# Designing a minibinder against ribosomal protein uS7

The target is uS7, a protein of the small ribosomal subunit, from Chloroflexota.

Target sequence: MPRRPTIARKSKYDEQLVGTALTLDQFTNKLMHGGKRQLAGRILEDALARCEKQAGRSGVEVMELALRNAMPLIEVKPKRVGGSTYQIPVEVRADRRISLGMRWLIDSARRRNGRSMGEKLAAEFVDASNGIGAAVKRREDTHRMAEANKAFSHFKW

Starting binder, 83 residues: MSEEERFLEDVRKEVAKLLGIPEKNVGALVERRESGELAVAVRVKYEGEIYYDWVEVKDRSKENARKIGREVKEAIMRMIAYQ

In silico complex, binder last:
Amino acid sequence: MPRRPTIARKSKYDEQLVGTALTLDQFTNKLMHGGKRQLAGRILEDALARCEKQAGRSGVEVMELALRNAMPLIEVKPKRVGGSTYQIPVEVRADRRISLGMRWLIDSARRRNGRSMGEKLAAEFVDASNGIGAAVKRREDTHRMAEANKAFSHFKW
Amino acid sequence: MSEEERFLEDVRKEVAKLLGIPEKNVGALVERRESGELAVAVRVKYEGEIYYDWVEVKDRSKENARKIGREVKEAIMRMIAYQ
């Protein structure tokens, strides 16, 4: 069954989530496994503390810059044409850019070596905040692939 | 054969060699970007899927064609892993 969109009941707390607080809420939701939101929150807190120690600046600032650097303008979708599968570039709507950026940071962190998810996520946040790392690389690869695709739009194989 | 055509053939051959695919499964063309940068765009058919990349070109040497080949192979392997 498809996952229902999360529509929380309106509350004073929910209506006040903007900026950093909203970003932290969204990351926590994306990190969550099996509905364990408190555990995901602890993982994120640990990651931010590690970012601050490693980077010498606010962990939240590191995370926000990492997200800004990882958010794609284009994503690719597979499309089957004539027995071949093409990776078709599609522009990403603004609201989805944040979601994809967070997902790519989390996925990239999970592939890292490390003793804990907090350690891995911190390493990815620090790298992305400096314009490097696997999530930023994924953004760069996707954008580059989209550009190259356009160059071949009028060519036959 | 022009210098550009020779360079593109070198790029195609290197990409094909590194990926273990026929040269006919690799397309390449040169594009000059608005900034004046020279780039090569590559299209690769690998295991039934079509991948694209472009790489900035500093010169048309065989050495640079080999560097581009390595970069393209690595990019395609990453794109496969993203799936």
């Amino acid at each position: 069954m498809p996952r229902r969109p999360t529509i929380a009941r309106k509350s004073k707390y929910d209506e006040q989530l903007v900026g950093t607080a909203l970003t932290l809420d969204q990351f926590t939701n994306k990190l969550m496994h099996g509905g364990k939101r408190q555990l995901a929150g602890r993982i994120l807190e640990d990651a931010l503390a590690r970012c601050e120690k490693q980077a010498g600046r606010s962990g939240v600032e590191v995370m926000e810059l990492a997200l800004r650097n990882a958010m794609p303008l284009i994503e690719v979708k597979p499309k089957r044409v004539g027995g071949s599968t093409y990776q078709i570039p599609v522009e990403v709507r603004a609201d989805r850019r944040i979601s994809l950026g967070m997902r790519w940071l989390i996925d990239s962190a999970r592939r890292r070596n490390g003793r804990s998810m907090g350690e891995k996520l911190a390493a990815e946040f620090v790298d992305a905040s400096n314009g490097i790392g696997a999530a930023v690389k994924r953004r760069e690869d996707t954008h580059r692939m989209a550009e190259a695709n356009k160059a071949f739009s009028h060519f036959k194989w | 054969m022009s210098e550009e055509e020779r360079f593109l053939e070198d790029v195609r051959k290197e990409v094909a060699k590194l990926l273990g695919i026929p040269e006919k499964n690799v397309g390449a063309l040169v594009e000059r970007r608005e900034s004046g940068e020279l780039a090569v765009a590559v299209r690769v058919k690998y295991e039934g899927e079509i991948y694209y990349d472009w790489v900035e070109v500093k010169d048309r040497s065989k050495e640079n064609a080999r560097k581009i080949g390595r970069e393209v192979k690595e990019a395609i392997m990453r794109m496969i892993a993203y799936q």

The site comprises a target helix running from K137 to F152, a strand from S84 to Q87, and the tail residues F155 and W157. All structures and effects here are expectations from a prediction model, and real binding may differ.

Each trial mutates the binder and is compared with the running best, initially the starting design.

## The binder's sheet and a nearby loop

Trial 1. R33 on strand 1 forms a salt bridge with target E147, and V42 on strand 2 grazes target A148 and F152. Does the R33E/V42A variant gain or lose affinity?

Result: It is predicted to lose a great deal, with no reliable pose. Glutamate may repel target E147, and alanine may weaken the binder's own packing.

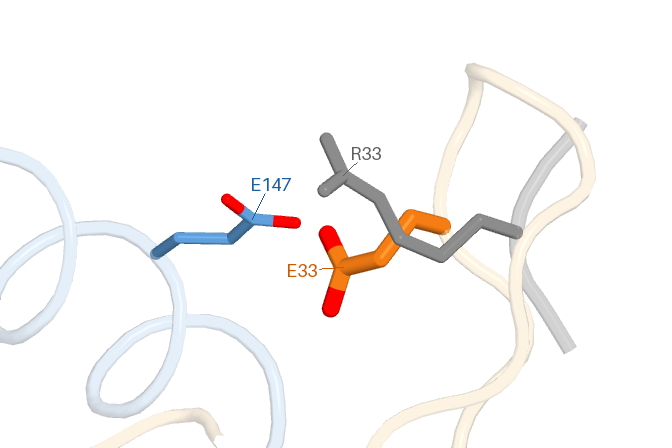
R33E, laid onto the earlier pose, beside target E147, with old side chains gray, new ones orange and target residues blue. Throughout, dashed lines are the polar contacts of just the one model drawn; the text goes by what most predictions agree on, which may be fewer bonds.

Trial 2. Loop residue K24 brushes target W157, while L29 on strand 1 rests against target A151, F152 and F155. Does K24G/L29F represent an improvement?

Result: No, a large predicted regression, without a dependable pose. Phenylalanine may crowd the patch, or glycine may loosen the loop.

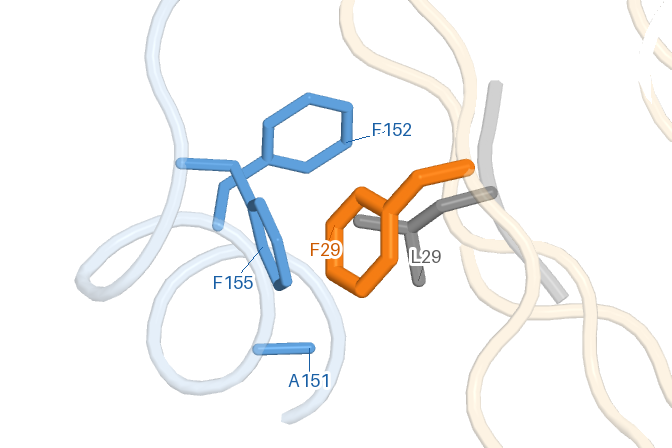
L29F with target A151, F152 and F155.

Trial 3. K24 and its neighbour N25 lie just within reach of target W157. Should K24E/N25I be considered a downgrade?

Result: Yes, a predicted downgrade. Both new residues still only skim target W157, so the contacts do not explain it.

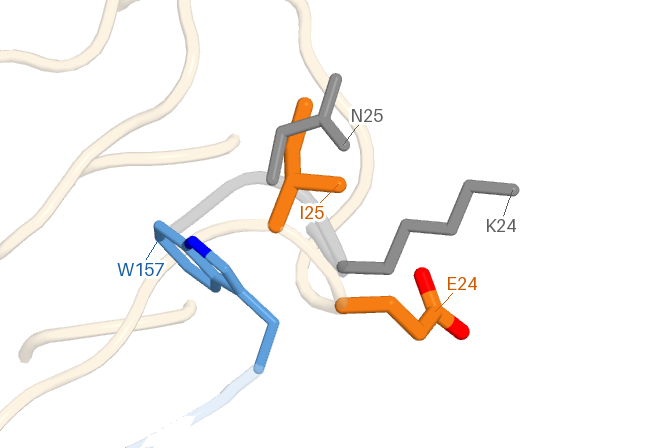
K24E and N25I near target W157.

## Helix 2 and the first two strands

Trial 4. On helix 2, A81 has no lasting target contact, while Y82 packs against target R138 and D141 and hydrogen-bonds to the latter. Will the target be bound less tightly after A81D/Y82S?

Result: Yes, far less tightly in the model, which finds no convincing pose. Serine probably cannot replace the ring's reach, and aspartate may destabilize the helix.

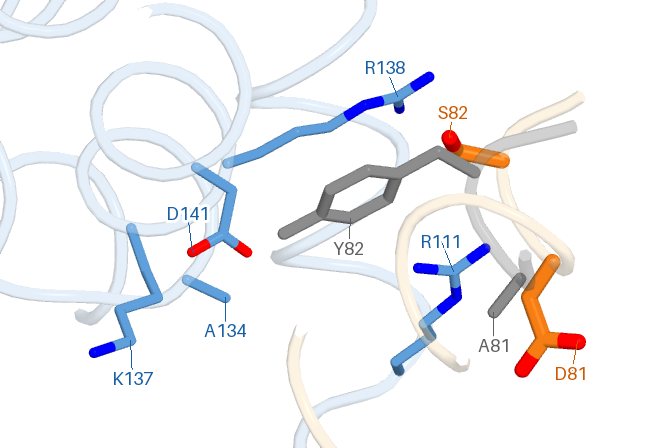
Y82S and A81D with target R111, K137, R138 and D141.

Trial 5. R43 on strand 2 lies against target F152 and W157, and A81 has no regular partner. Does R43K/A81L improve binding?

Result: No, predicted binding worsens. K43 keeps both partners, L81 grazes target R111, and binder Y82 adds a backbone hydrogen bond to target R138. These contacts leave the decline unexplained, though arginine's flat tip may suit aromatic rings better.

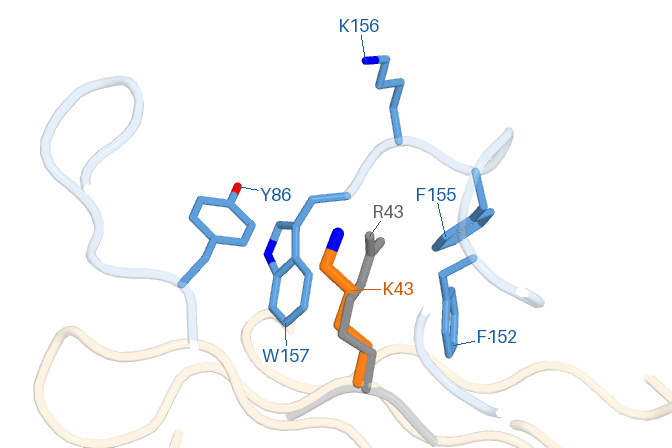
R43K with target Y86, F152, F155 and W157.

Trial 6. On strand 2, V42 lightly touches target A148 and F152, and V44 brushes target W157. Is V42M/V44F likely to hurt the interaction?

Result: Yes, it is expected to hurt badly. Neither replacement keeps a steady target contact. Backbone bonding shifts: binder G48 releases target T85, while binder I50 and W54 gain bonds to target Q87 and R144. The larger side chains may distort the binder's core.

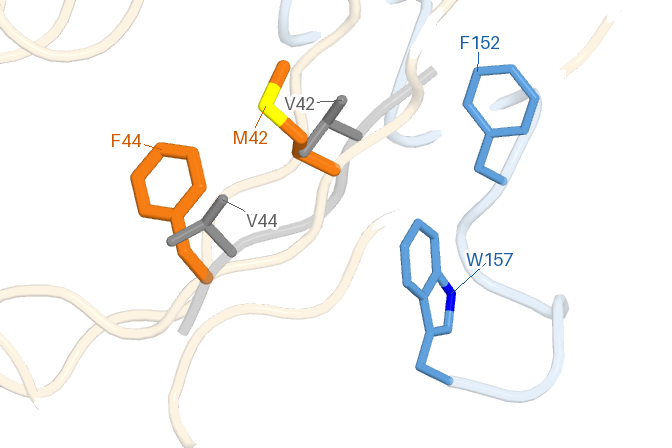
V42M and V44F with target F152 and W157.

Trial 7. L29 covers target A151, F152 and F155, and Y82 holds target R138 and D141. Does L29A/Y82S gain or lose affinity?

Result: Predicted affinity falls sharply. The pose shifts, leaving A29 against target W157 and S82 scarcely reaching target R138. Shrinking side chains at both ends of the interface probably removes too much support.

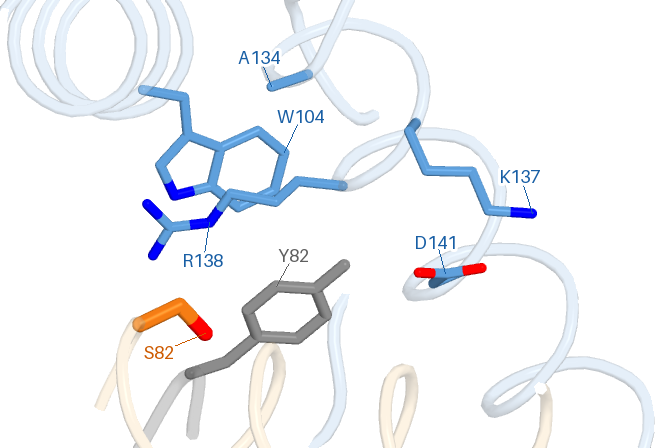
Y82S with target K137, R138 and D141.

## Along the target helix

Trial 8. L29 sits on target A151, F152 and F155. W54 on strand 3 packs against target R144, E147 and A148 and hydrogen-bonds to E147. Is L29K/W54M an improvement?

Result: Yes, a predicted improvement, and it becomes the running best. K29 still packs on target F152 and hydrogen-bonds to the backbone of target A151. M54 covers target E147 and A148, and binder E31 now meets target A151. Lysine may suit the exposed carbonyls near the helix end, but neither mutation can be credited alone.

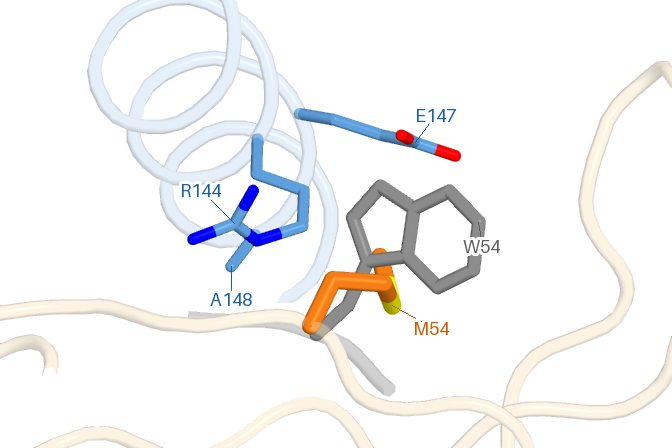
W54M with target R144, E147 and A148.

Trial 9. R33 pairs with target E147. R78 on helix 2 forms a salt bridge with target D141, lying against target K137 and near R144. Is R33E/R78P a downgrade?

Result: Yes, a severe predicted downgrade, with no trustworthy pose. Both salt-bridging arginines are gone, and proline probably disrupts the helix.

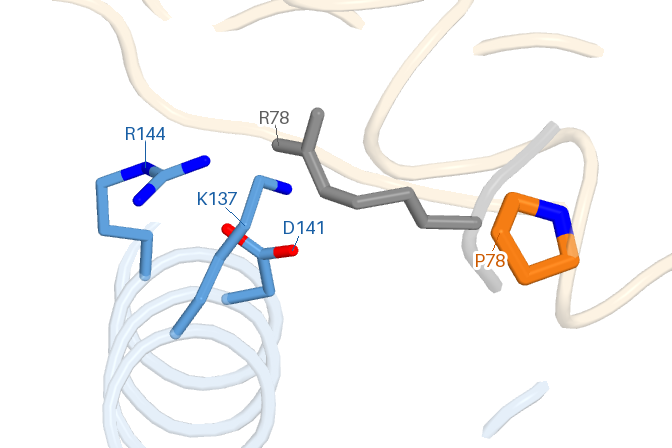
R78P with target K137, D141 and R144.

Trial 10. M54 packs against target E147 and A148, while Y82 packs and hydrogen-bonds with target R138 and D141. Will the target be held less tightly after M54E/Y82E?

Result: Yes, much less tightly by prediction, and no pose is reliable. Each glutamate would face an acidic target residue, so repulsion plausibly compounds lost packing.

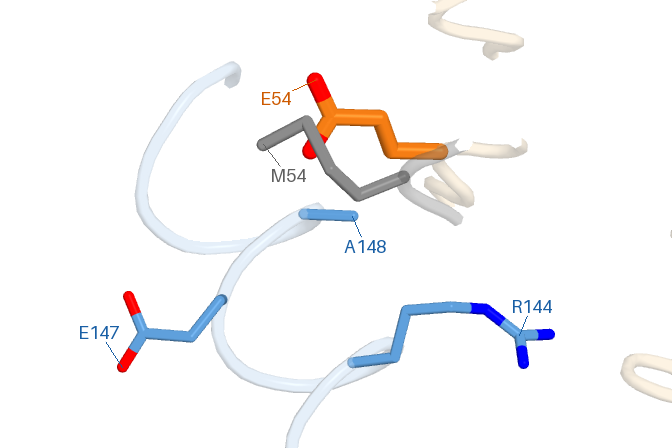
M54E with target R144, E147 and A148.

Trial 11. On strand 3, Y52 contacts target M145, A148, N149 and F152, and D53 forms a salt bridge with target R144. Does Y52A/D53Y improve binding?

Result: Yes, predicted binding improves, and this becomes the running best. A52 retains target A148 and N149, while Y53 packs on target D141 and R144 and hydrogen-bonds to D141. Target R144 gains a backbone-to-backbone bond with binder M54 and a salt bridge with binder E56, though binder G48 loses its bond to target T85. Together, the mutations may let the strand settle closer to the target helix.

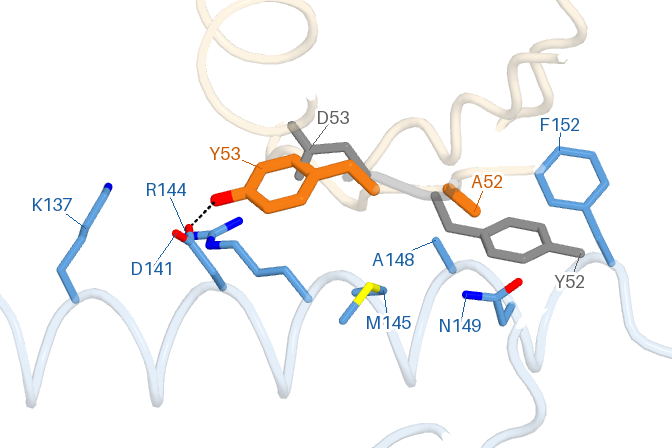
Y52A and D53Y with target D141, R144, M145, A148, N149 and F152.

## Strand 3 and its surroundings

Trial 12. K45 on strand 2 rests on target W157, and Y53 engages target D141 and R144. Is K45V/Y53H likely to hurt the interaction?

Result: Yes, the model expects it to. V45 has no steady contact, H53 keeps only target R144, and binder E49 and I50 lose their hold on target T85 and Y86. Both replacements may simply be too short.

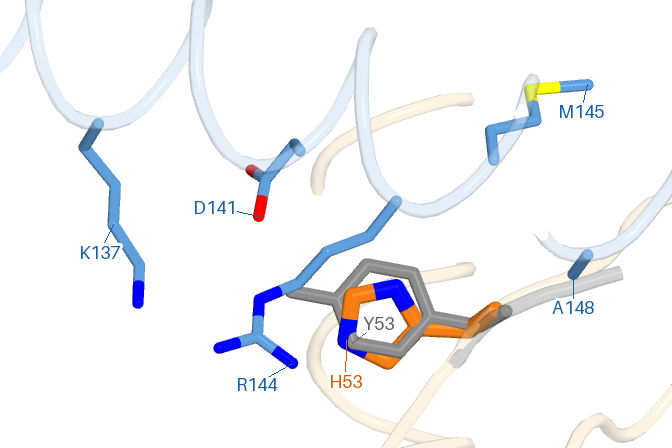
Y53H with target D141 and R144.

Trial 13. E49 on strand 3 touches target T85. M54 packs against target R144, E147 and A148, with backbone bonds to R144. Does E49Y/M54W gain or lose affinity?

Result: Neither; predicted affinity is about the same, and the running best stands. Y49 still touches target T85. W54 hydrogen-bonds to target E147 but lacks the backbone-to-backbone bond with R144. Contacts with the target strand grow while some with its helix vanish, perhaps cancelling out.

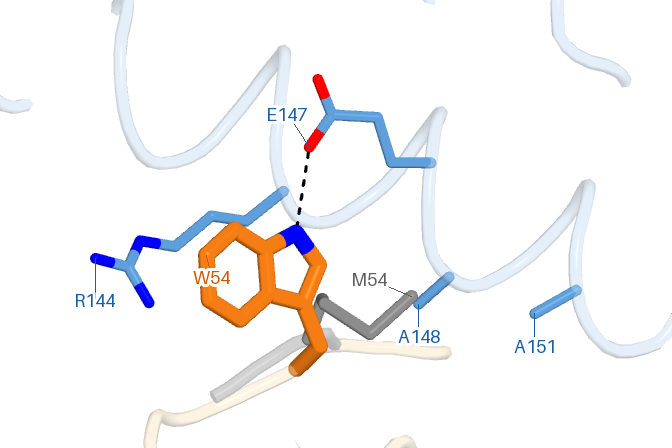
M54W with target R144, E147, A148 and A151.

Trial 14. N25 grazes target W157, and Y53 lies across target D141 and R144. Does N25Y/Y53H represent an improvement?

Result: No, a predicted regression. Y25 finds no steady partner, H53 again misses target D141, and binder M54 loosens its hold on target R144. Both histidine variants suggest that tyrosine's reach matters, though neither isolates it.

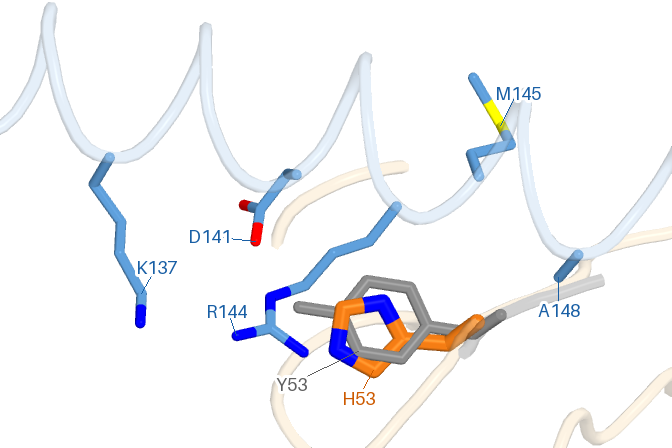
Y53H beside target D141, R144 and M145.

Trial 15. Y53 hydrogen-bonds to target D141 and packs there and on R144, while M54 covers target R144, E147 and A148. Is Y53W/M54Q a downgrade?

Result: Yes, it is computed to be one. W53 adds packing on target M145 but lacks the hydrogen bond, and Q54 keeps only a backbone bond to target R144. Binder R33 and E56 lose their salt bridges. Extra ring surface apparently cannot offset these losses.

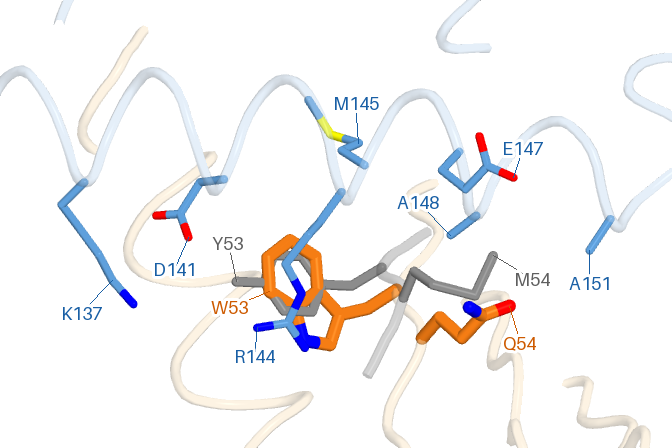
Y53W and M54Q with target D141, R144, M145, E147 and A148.

Trial 16. M54 lies on target R144, E147 and A148, and R78 pairs with target D141 near K137. Will the target be bound less tightly after M54L/R78K?

Result: Yes, less tightly in the prediction. L54 keeps the packing but loses the backbone-to-backbone bond with target R144. K78 hardly reaches target D141, and binder Y82 loses that partner too. Arginine may help organize the contacts around D141, though leucine could share responsibility.

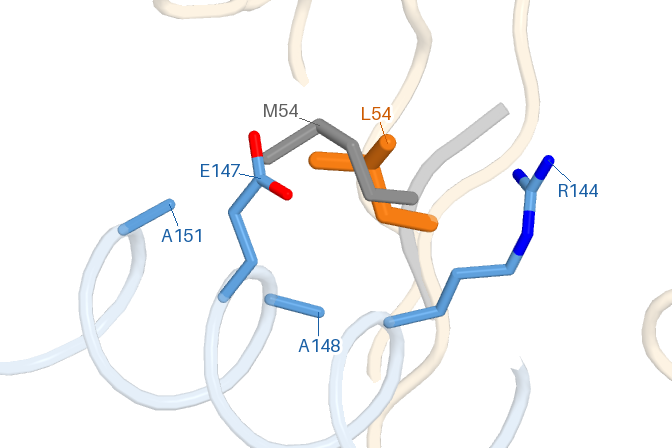
M54L with target R144, E147, A148 and A151.

## The whole interface

The best design comes from trial 11 and carries L29K, Y52A, D53Y and W54M. It is predicted to bind far better than the start, with a confidently modelled interface.

Final sequence: MSEEERFLEDVRKEVAKLLGIPEKNVGAKVERRESGELAVAVRVKYEGEIYAYMVEVKDRSKENARKIGREVKEAIMRMIAYQ

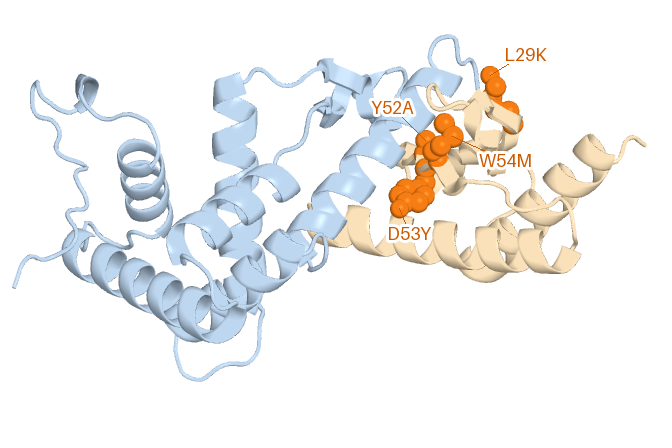
The final complex, with the target pale blue, the binder pale orange and side chains that differ from the start as orange spheres.

Because mutations came in pairs, single-position preferences are inferences. The predictions favor surrounding target D141 with binder Y53, R78 and Y82: two tyrosines that pack and hydrogen-bond, and an arginine for the salt bridge. Further along the target helix, they favor binder E56 opposite R144, binder R33 opposite E147, and a small residue at binder position 52 alongside Y53. Position 54 suits a largely nonpolar side chain, with methionine and tryptophan both plausible.

Near the target's end, they favor binder K29 for the A151 backbone, and long, basic R43 and K45 against the aromatic patch of target F152 and W157. Binder I50 supplies backbone pairing with target T85.

The predictions argue against acidic residues facing target D141 or E147, proline in helix 2, a small side chain at binder position 82, and bulky replacements for both binder V42 and V44.